The site on this target, a restriction endonuclease fold toxin 5 domain-containing protein from Morganellaceae, poses a problem of mixed chemistry. Aromatic and aliphatic side chains lie among lysines, amides and an aspartate, many of them on loops. A binder has to cover the greasy groups while leaving their polar neighbours either a partner or access to water.

Target sequence: MDTNFDGWKPAQCLFLEAKAKYDQFFKDGEPNDFYKNIKLKGKRSGYDSMINQARRQNLVCETLDNIPKSHWHFLEPISYEYFLTAFSMFPNITVFNTKL

The starting design is a 90-residue minibinder: NRERAFDEVVKLFEKYADLIFKLVESDDPNGVENAGKVMVAAQREVTKLIRKKFGDDPELYADKMRQARGSASQLKMEVEELIAEKRARQ

The two are predicted to dock like this:
């Protein structure tokens, strides 16, 4: 169990992610140029890090027979709508537009 | 050209980010404080470069400044997470 789990749904939810102010990284509904291209810790852009985090969580869930799930909660609507689509290739990821 | 100007801003930001992470991760008791000073300098120098490269087009300048502020916010979040992780190991 890594640091990305939650305790709200003990057997069914391994990962819980809360993303509060992510609309600032978007221009016209797309990731802006700096979010996609400035490489930070780990030599990935912020965008690539987000995608990689989702990919790794889905892989862990697949390794566990697709029983656990990962829930991603976005406070703001533009990032919600973008990542709802972008994570659709990850069957164990569910994306919510949740006020926190 | 605009492609090279964009690349210059990205590389400058990355140079400062690398230094900031180095300072936070070091054993220097002043590392976190010095990282904060570098972050202030980075904001100033990145702003200067964006103004130099994009300042002739007010809409483009404003857009690049908005994007730079977002990336600075992301860097701050990652630095704060690293500081918290480091303190938890102690």
């Amino acid at each position: 169990m890594d640091t990305n789990f939650d305790g709200w749904k003990p057997a069914q939810c391994l990962f819980l992610e809360a993303k509060a102010k992510y609309d600032q990284f978007f221009k016209d509904g797309e990731p802006n140029d700096f979010y996609k291209n400035i490489k930070l810790k780990g030599k990935r852009s912020g965008y690539d890090s987000m995608i990689n985090q989702a990919r790794r969580q889905n892989l862990v869930c697949e390794t566990l027979d697709n029983i656990p799930k990962s829930h991603w909660h976005f406070l703001e609507p533009i990032s919600y709508e973008y990542f709802l689509t972008a994570f659709s290739m990850f069957p164990n990821i569910t994306v919510f537009n949740t006020k926190l | 050209n605009r492609e090279r100007a964009f690349d210059e801003v990205v590389k400058l930001f990355e140079k400062y980010a690398d230094l900031i992470f180095k300072l936070v991760e070091s054993d220097d008791p002043n590392g976190v404080e010095n990282a904060g000073k570098v972050m202030v300098a980075a904001q100033r120098e990145v702003t200067k470069l964006i103004r130099k490269k994009f300042g002739d087009d007010p809409e483009l300048y404003a857009d690049k400044m908005r994007q730079a502020r977002g990336s600075a916010s992301q860097l701050k979040m990652e630095v704060e997470e690293l500081i918290a992780e480091k303190r938890a190991r102690q």

It meets the target with its first and third helices. All structures and binding effects described here are predicted by computation, and none has been measured at the bench. Each mutant is made from, and compared with, the best design so far, which I call the working design.

## Mutant 1: p.Gln74Ser

Binder Gln74, on helix 3, rests against target Phe25, Tyr35 and Leu40. Shortening it to serine is predicted to be a large setback, with no reliable bound arrangement. Serine is probably too small and polar to cover these hydrophobic side chains.

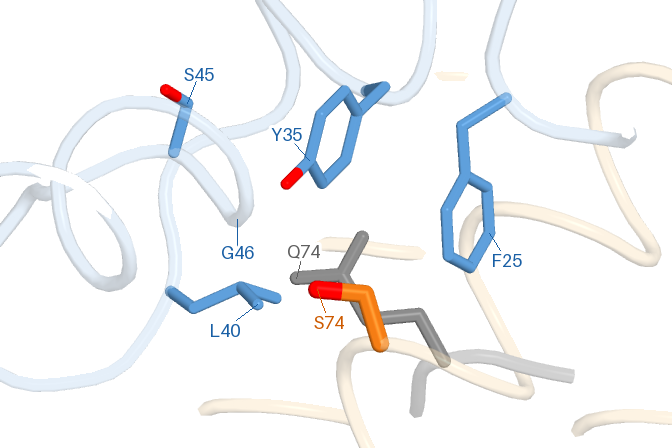
Close-up of p.Gln74Ser, with the old side chain in gray, the new one in orange and target residues, including Phe25, Tyr35 and Leu40, in blue. In every panel, a dashed line is a polar contact in that particular model; the text follows the consensus of the predictions, so the two can differ.

## Mutant 2: p.Ala68Gly

This mutation removes the methyl group with which binder Ala68, on helix 3, touches target Phe34. The mutant is predicted to associate far less readily than the working design, and its placement is uncertain. Glycine both gives up packing and makes a helix costlier to form, and either could be responsible.

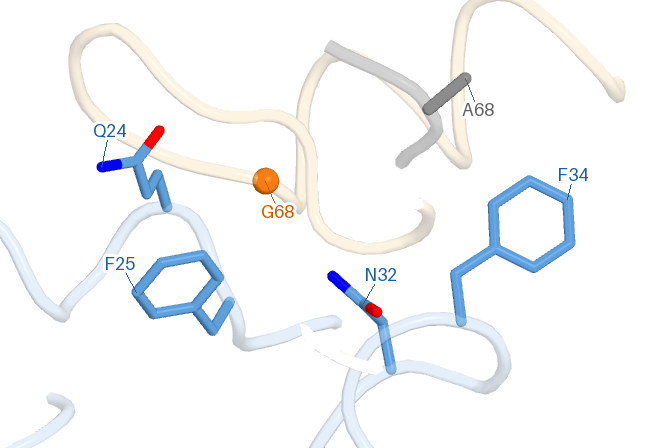
The p.Ala68Gly mutant laid onto the earlier design's pose, beside target Gln24, Phe25, Asn32 and Phe34.

## Mutant 3: p.Gln67Ser

Binder Gln67, also on helix 3, lies against target Asn32 and Phe34 and hydrogen-bonds to the backbone of Asp33 and Phe34. With serine here, the modelled grip loosens sharply and no convincing complex emerges. Serine can form hydrogen bonds too, but presumably cannot reach that backbone.

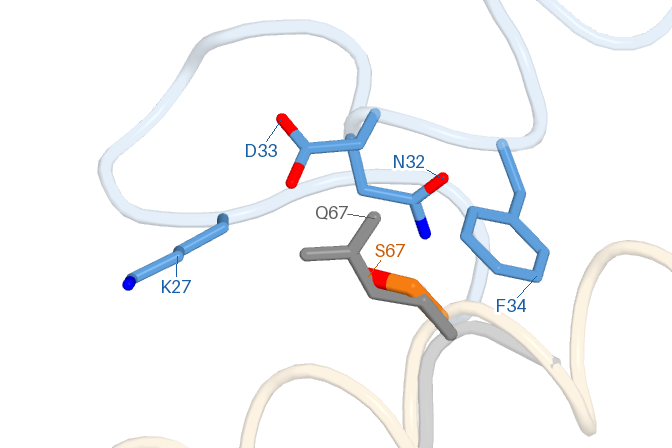
The p.Gln67Ser mutation with target Lys27, Asn32, Asp33 and Phe34.

## Mutant 4: p.Ala17Leu

On helix 1, binder Ala17 only grazes target Leu40, and leucine adds hydrophobic bulk there. The computed result is a large setback, so the starting sequence remains the working design. There is no trustworthy complex to inspect, but the space may simply be too tight for leucine.

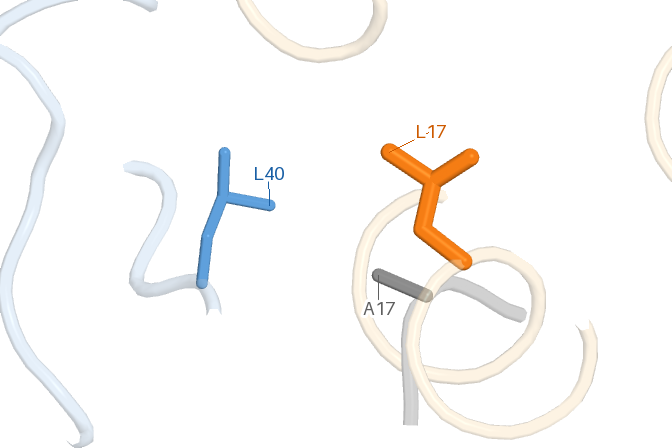
The p.Ala17Leu mutant laid onto the earlier design's pose, beside target Leu40.

## Mutant 5: p.Gln67Glu

Glutamate adds a negative charge while keeping the shape of binder Gln67, which contacts target Asn32, Asp33 and Phe34. This mutant is predicted to associate more readily, and it becomes the working design.

Glu67 retains the packing and backbone hydrogen bonds, despite the like charge of target Asp33 nearby. Elsewhere, binder Lys64 now touches target Phe34 and binder Glu78 hydrogen-bonds to the backbone of target Lys41, while binder Asp63 stops packing against target Lys27. A carboxylate is a good acceptor for backbone NH groups, which may outweigh the repulsion.

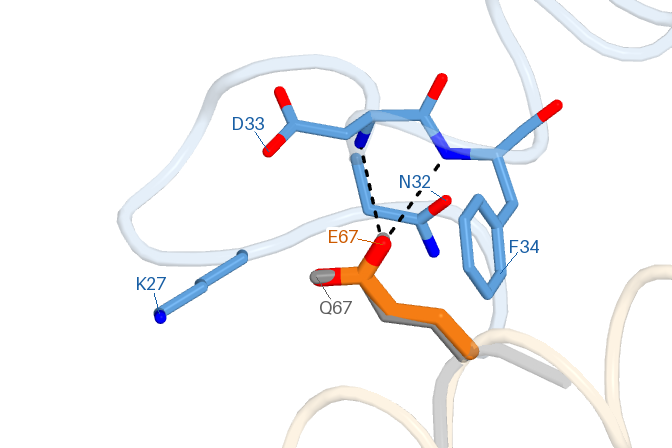
The p.Gln67Glu mutation with target Lys27, Asn32, Asp33 and Phe34.

## Mutant 6: p.Gly70Ala

Binder Gly70, within helix 3, makes only glancing contact with target Gln24 and Phe25. With alanine, the predicted grip tightens, and the mutation is carried forward. The new methyl group sits against both residues, and binder Asp63 regains its packing against target Lys27. Alanine likely fills a small gap and may also steady the helix.

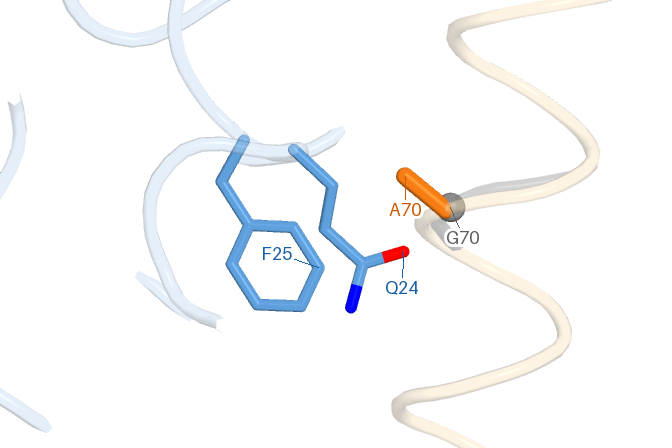
The p.Gly70Ala mutation with target Gln24 and Phe25.

## Mutant 7: p.Phe6Ile

Binder Phe6, early in helix 1, lies across target Asp33, Phe34 and Asn37. Isoleucine is computed to be a neutral change, so phenylalanine stays. Ile6 keeps the first two contacts but misses Asn37. Further off, binder Asp18 loses a salt bridge to target Lys43, and binder Gln74 and Glu78 lose their respective contacts with target Leu40 and the Lys41 backbone. Why these losses cost so little is unclear.

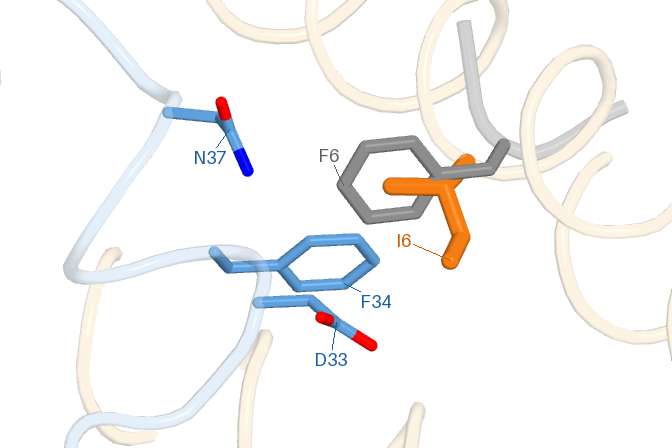
The p.Phe6Ile mutation with target Asp33, Phe34 and Asn37.

## Mutant 8: p.Phe13Val

Two turns along helix 1, binder Phe13 spans target Ile38 and Leu40. The valine mutant is predicted to associate far less readily. Val13 reaches only Ile38. The binder also loses the Asp18 salt bridge, the Asp63 packing and the Glu78 backbone bond, although its Met77 picks up target Tyr22. The large ring probably braces this target loop in a way that short, β-branched valine cannot.

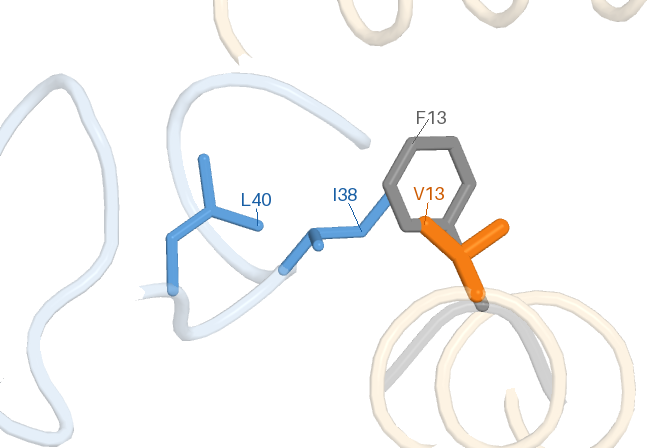
The p.Phe13Val mutation with target Ile38 and Leu40.

## Mutant 9: p.Gln74Met

In the working design, binder Gln74 touches target Phe25 and Leu40. With methionine, the modelled grip neither tightens nor loosens appreciably, and the mutation is not kept. Met74 reaches target Tyr22 and Tyr35 as well as both earlier partners. The cost of ordering its flexible chain may cancel the benefit of the wider contact.

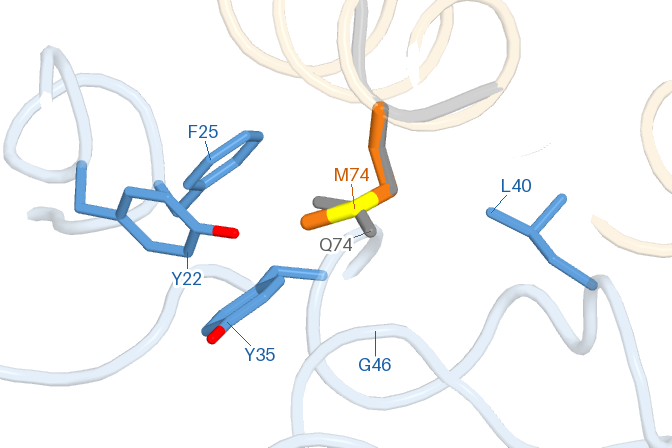
The p.Gln74Met mutation with target Tyr22, Phe25, Tyr35 and Leu40.

## Mutant 10: p.Arg66Asn

Binder Arg66, on helix 3, now only brushes target Lys27. Replacing it with asparagine is a predicted setback. Asn66 finds no stable partner on the target, binder Phe13 slips off target Leu40, and the binder's Asp18 salt bridge and Glu78 backbone bond disappear. Local contacts do not explain this, though asparagine's low helix propensity might disturb how the binder sits.

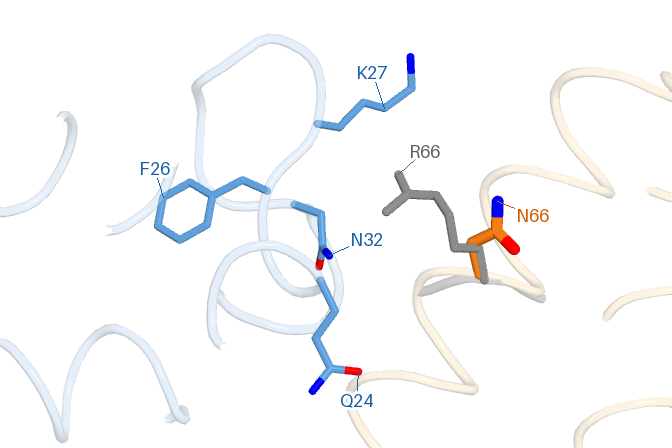
The p.Arg66Asn mutation with target Gln24, Phe26, Lys27 and Asn32.

## Mutant 11: p.Gln74Leu

Here a branched hydrocarbon replaces the amide that binder Gln74 holds against target Phe25 and Leu40. The mutant is predicted to associate more readily and becomes the working design.

Leu74 nestles against target Phe25, Tyr35 and Leu40. Binder Glu81 gains a salt bridge to target Lys41, while binder Asp63 loses its packing against target Lys27. Since methionine makes little difference, hydrophobicity alone seems insufficient. Leucine probably fits the patch better, with less flexibility to give up.

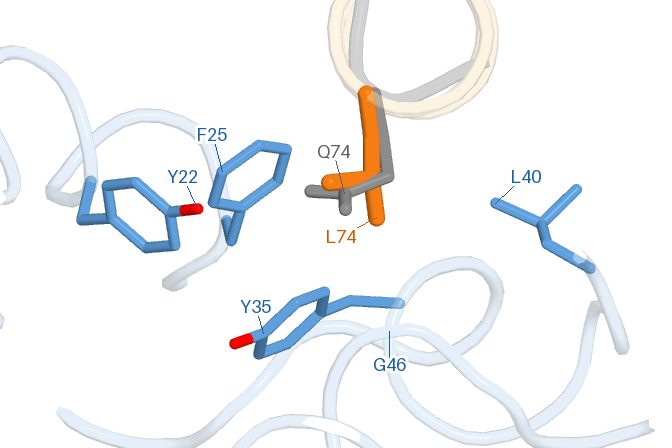
The p.Gln74Leu mutation with target Tyr22, Phe25, Tyr35 and Leu40.

## Mutant 12: p.Glu14Lys

Binder Glu14, on helix 1, leans on target Ile38 and Lys39 and hydrogen-bonds to the Lys39 backbone. When its charge is reversed, the predicted grip loosens greatly, leaving no well-defined complex. Lysine cannot accept that hydrogen bond, and its positive charge is probably unwelcome beside this lysine-rich loop.

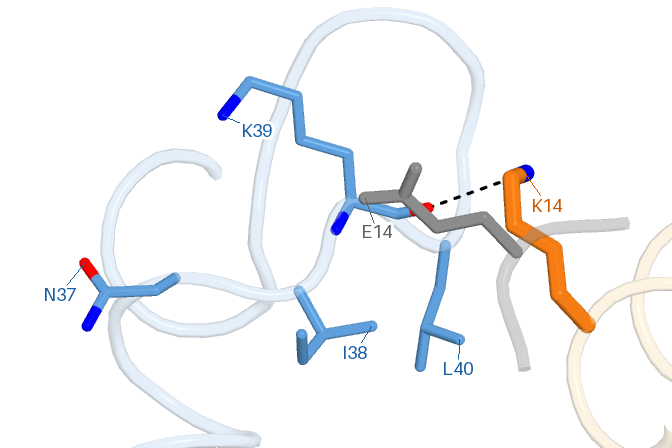
The p.Glu14Lys mutation with target Asn37, Ile38, Lys39 and Leu40.

## Mutant 13: p.Phe6Leu

Leucine replaces the binder ring that covers target Asp33, Phe34 and Asn37. The change is predicted to be neutral and is not adopted. Leu6 holds Asp33 and Phe34 but not Asn37, while binder Asp63 regains packing against target Lys27 and binder Ser73 hydrogen-bonds to target Gln24. An aromatic ring appears dispensable here.

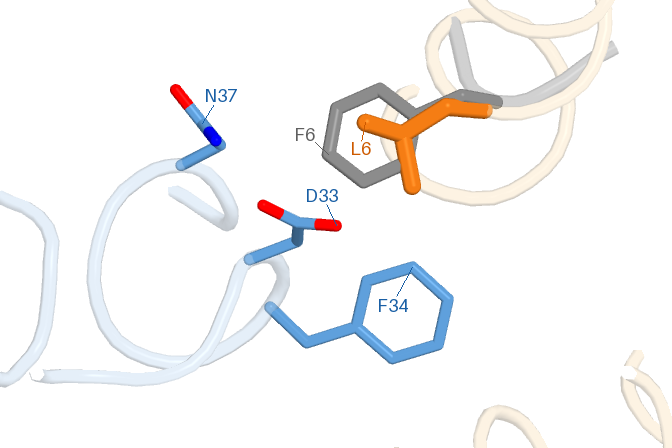
The p.Phe6Leu mutation with target Asp33, Phe34 and Asn37.

## Mutant 14: p.Glu14Phe

This mutation puts an uncharged ring where binder Glu14 touches target Ile38 and Lys39 and bonds to the latter's backbone. The mutant is expected to associate far less readily and cannot be placed with confidence. Repulsion alone therefore cannot explain both results at this position. Lysine and phenylalanine each remove the carboxylate, and that loss is the likelier common cause.

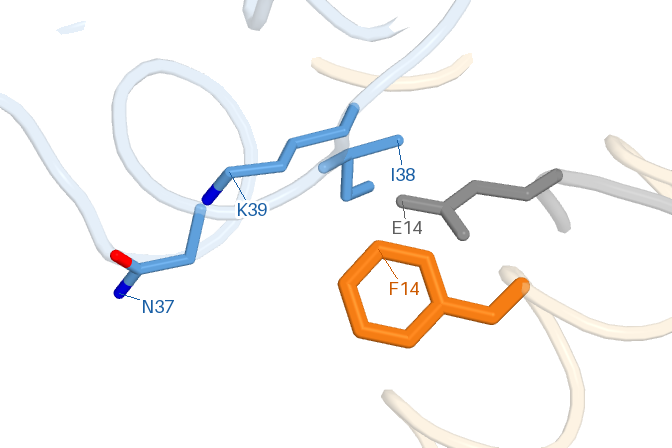
The p.Glu14Phe mutation with target Asn37, Ile38 and Lys39.

## Mutant 15: p.Ala70Met

Binder Ala70 sets its methyl group against target Gln24 and Phe25. Extending it to methionine is a large computed setback, with no dependable binding geometry. The gap that accommodates a methyl is probably too shallow for a long side chain, which would push helix 3 away from the target.

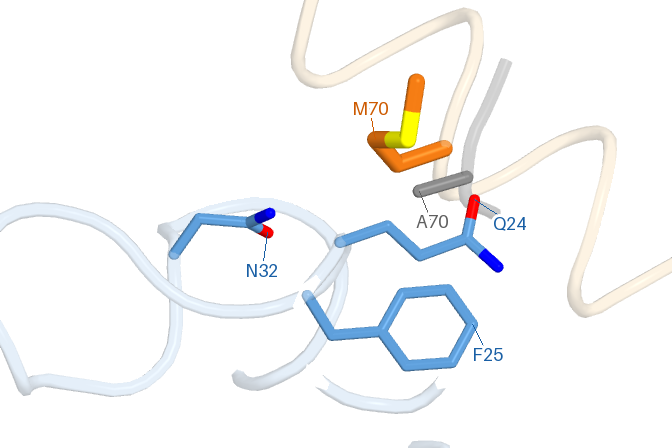
The p.Ala70Met mutation with target Gln24, Phe25 and Asn32.

## Mutant 16: p.Phe6Met

A flexible thioether replaces binder Phe6 beside target Asp33, Phe34 and Asn37. The modelled grip is essentially unchanged, and phenylalanine stays. Met6 touches Asp33 and Phe34 but loses Asn37, and binder Ser73 gains a hydrogen bond to target Gln24. As with isoleucine and leucine, a reasonably large hydrophobic group seems to be enough.

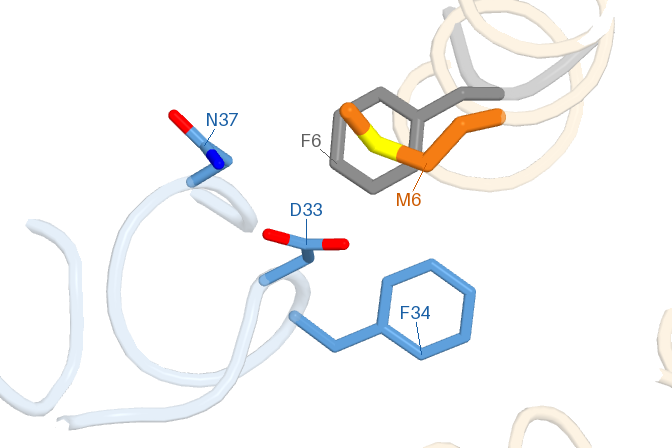
The p.Phe6Met mutation with target Asp33, Phe34 and Asn37.

## The final design and what the target wants

The best design is p.Gln67Glu/p.Gly70Ala/p.Gln74Leu, with all three mutations on helix 3. It is predicted to bind far better than the starting design, and its interface is modelled with confidence.

Final sequence: NRERAFDEVVKLFEKYADLIFKLVESDDPNGVENAGKVMVAAQREVTKLIRKKFGDDPELYADKMREARASASLLKMEVEELIAEKRARQ

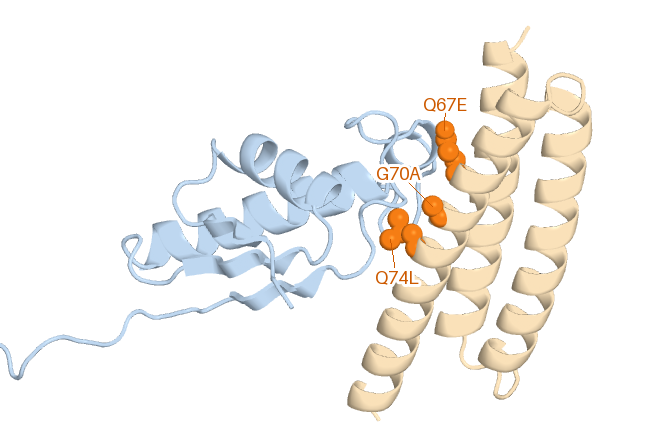
The whole final complex, with the target in pale blue, the binder in pale orange and the side chains of p.Gln67Glu/p.Gly70Ala/p.Gln74Leu as orange spheres.

The predictions favor a closely fitted hydrophobic centre. Binder position 74 does best with leucine against target Phe25, Tyr35 and Leu40, and position 13 with a side chain large enough to span target Ile38 and Leu40, as phenylalanine does. Alanine suits binder positions 17, 68 and 70. Position 6 is more forgiving, accepting phenylalanine, isoleucine, leucine or methionine about equally.

Around that centre, they favor glutamates that reach the target backbone, with binder Glu14 bonding to target Lys39 and binder Glu67 to target Asp33 and Phe34. In the final model, binder Asp18, Asp63, Glu78, Glu81 and Glu85 also engage target lysine residues, though no mutant tests them directly.

The changes to avoid in the binder, on these predictions, are shortening the side chain at 13, 67 or 74, putting bulk at 17 or 70, using glycine at 68 or 70, removing the carboxylate at 14, and replacing Arg66 with asparagine.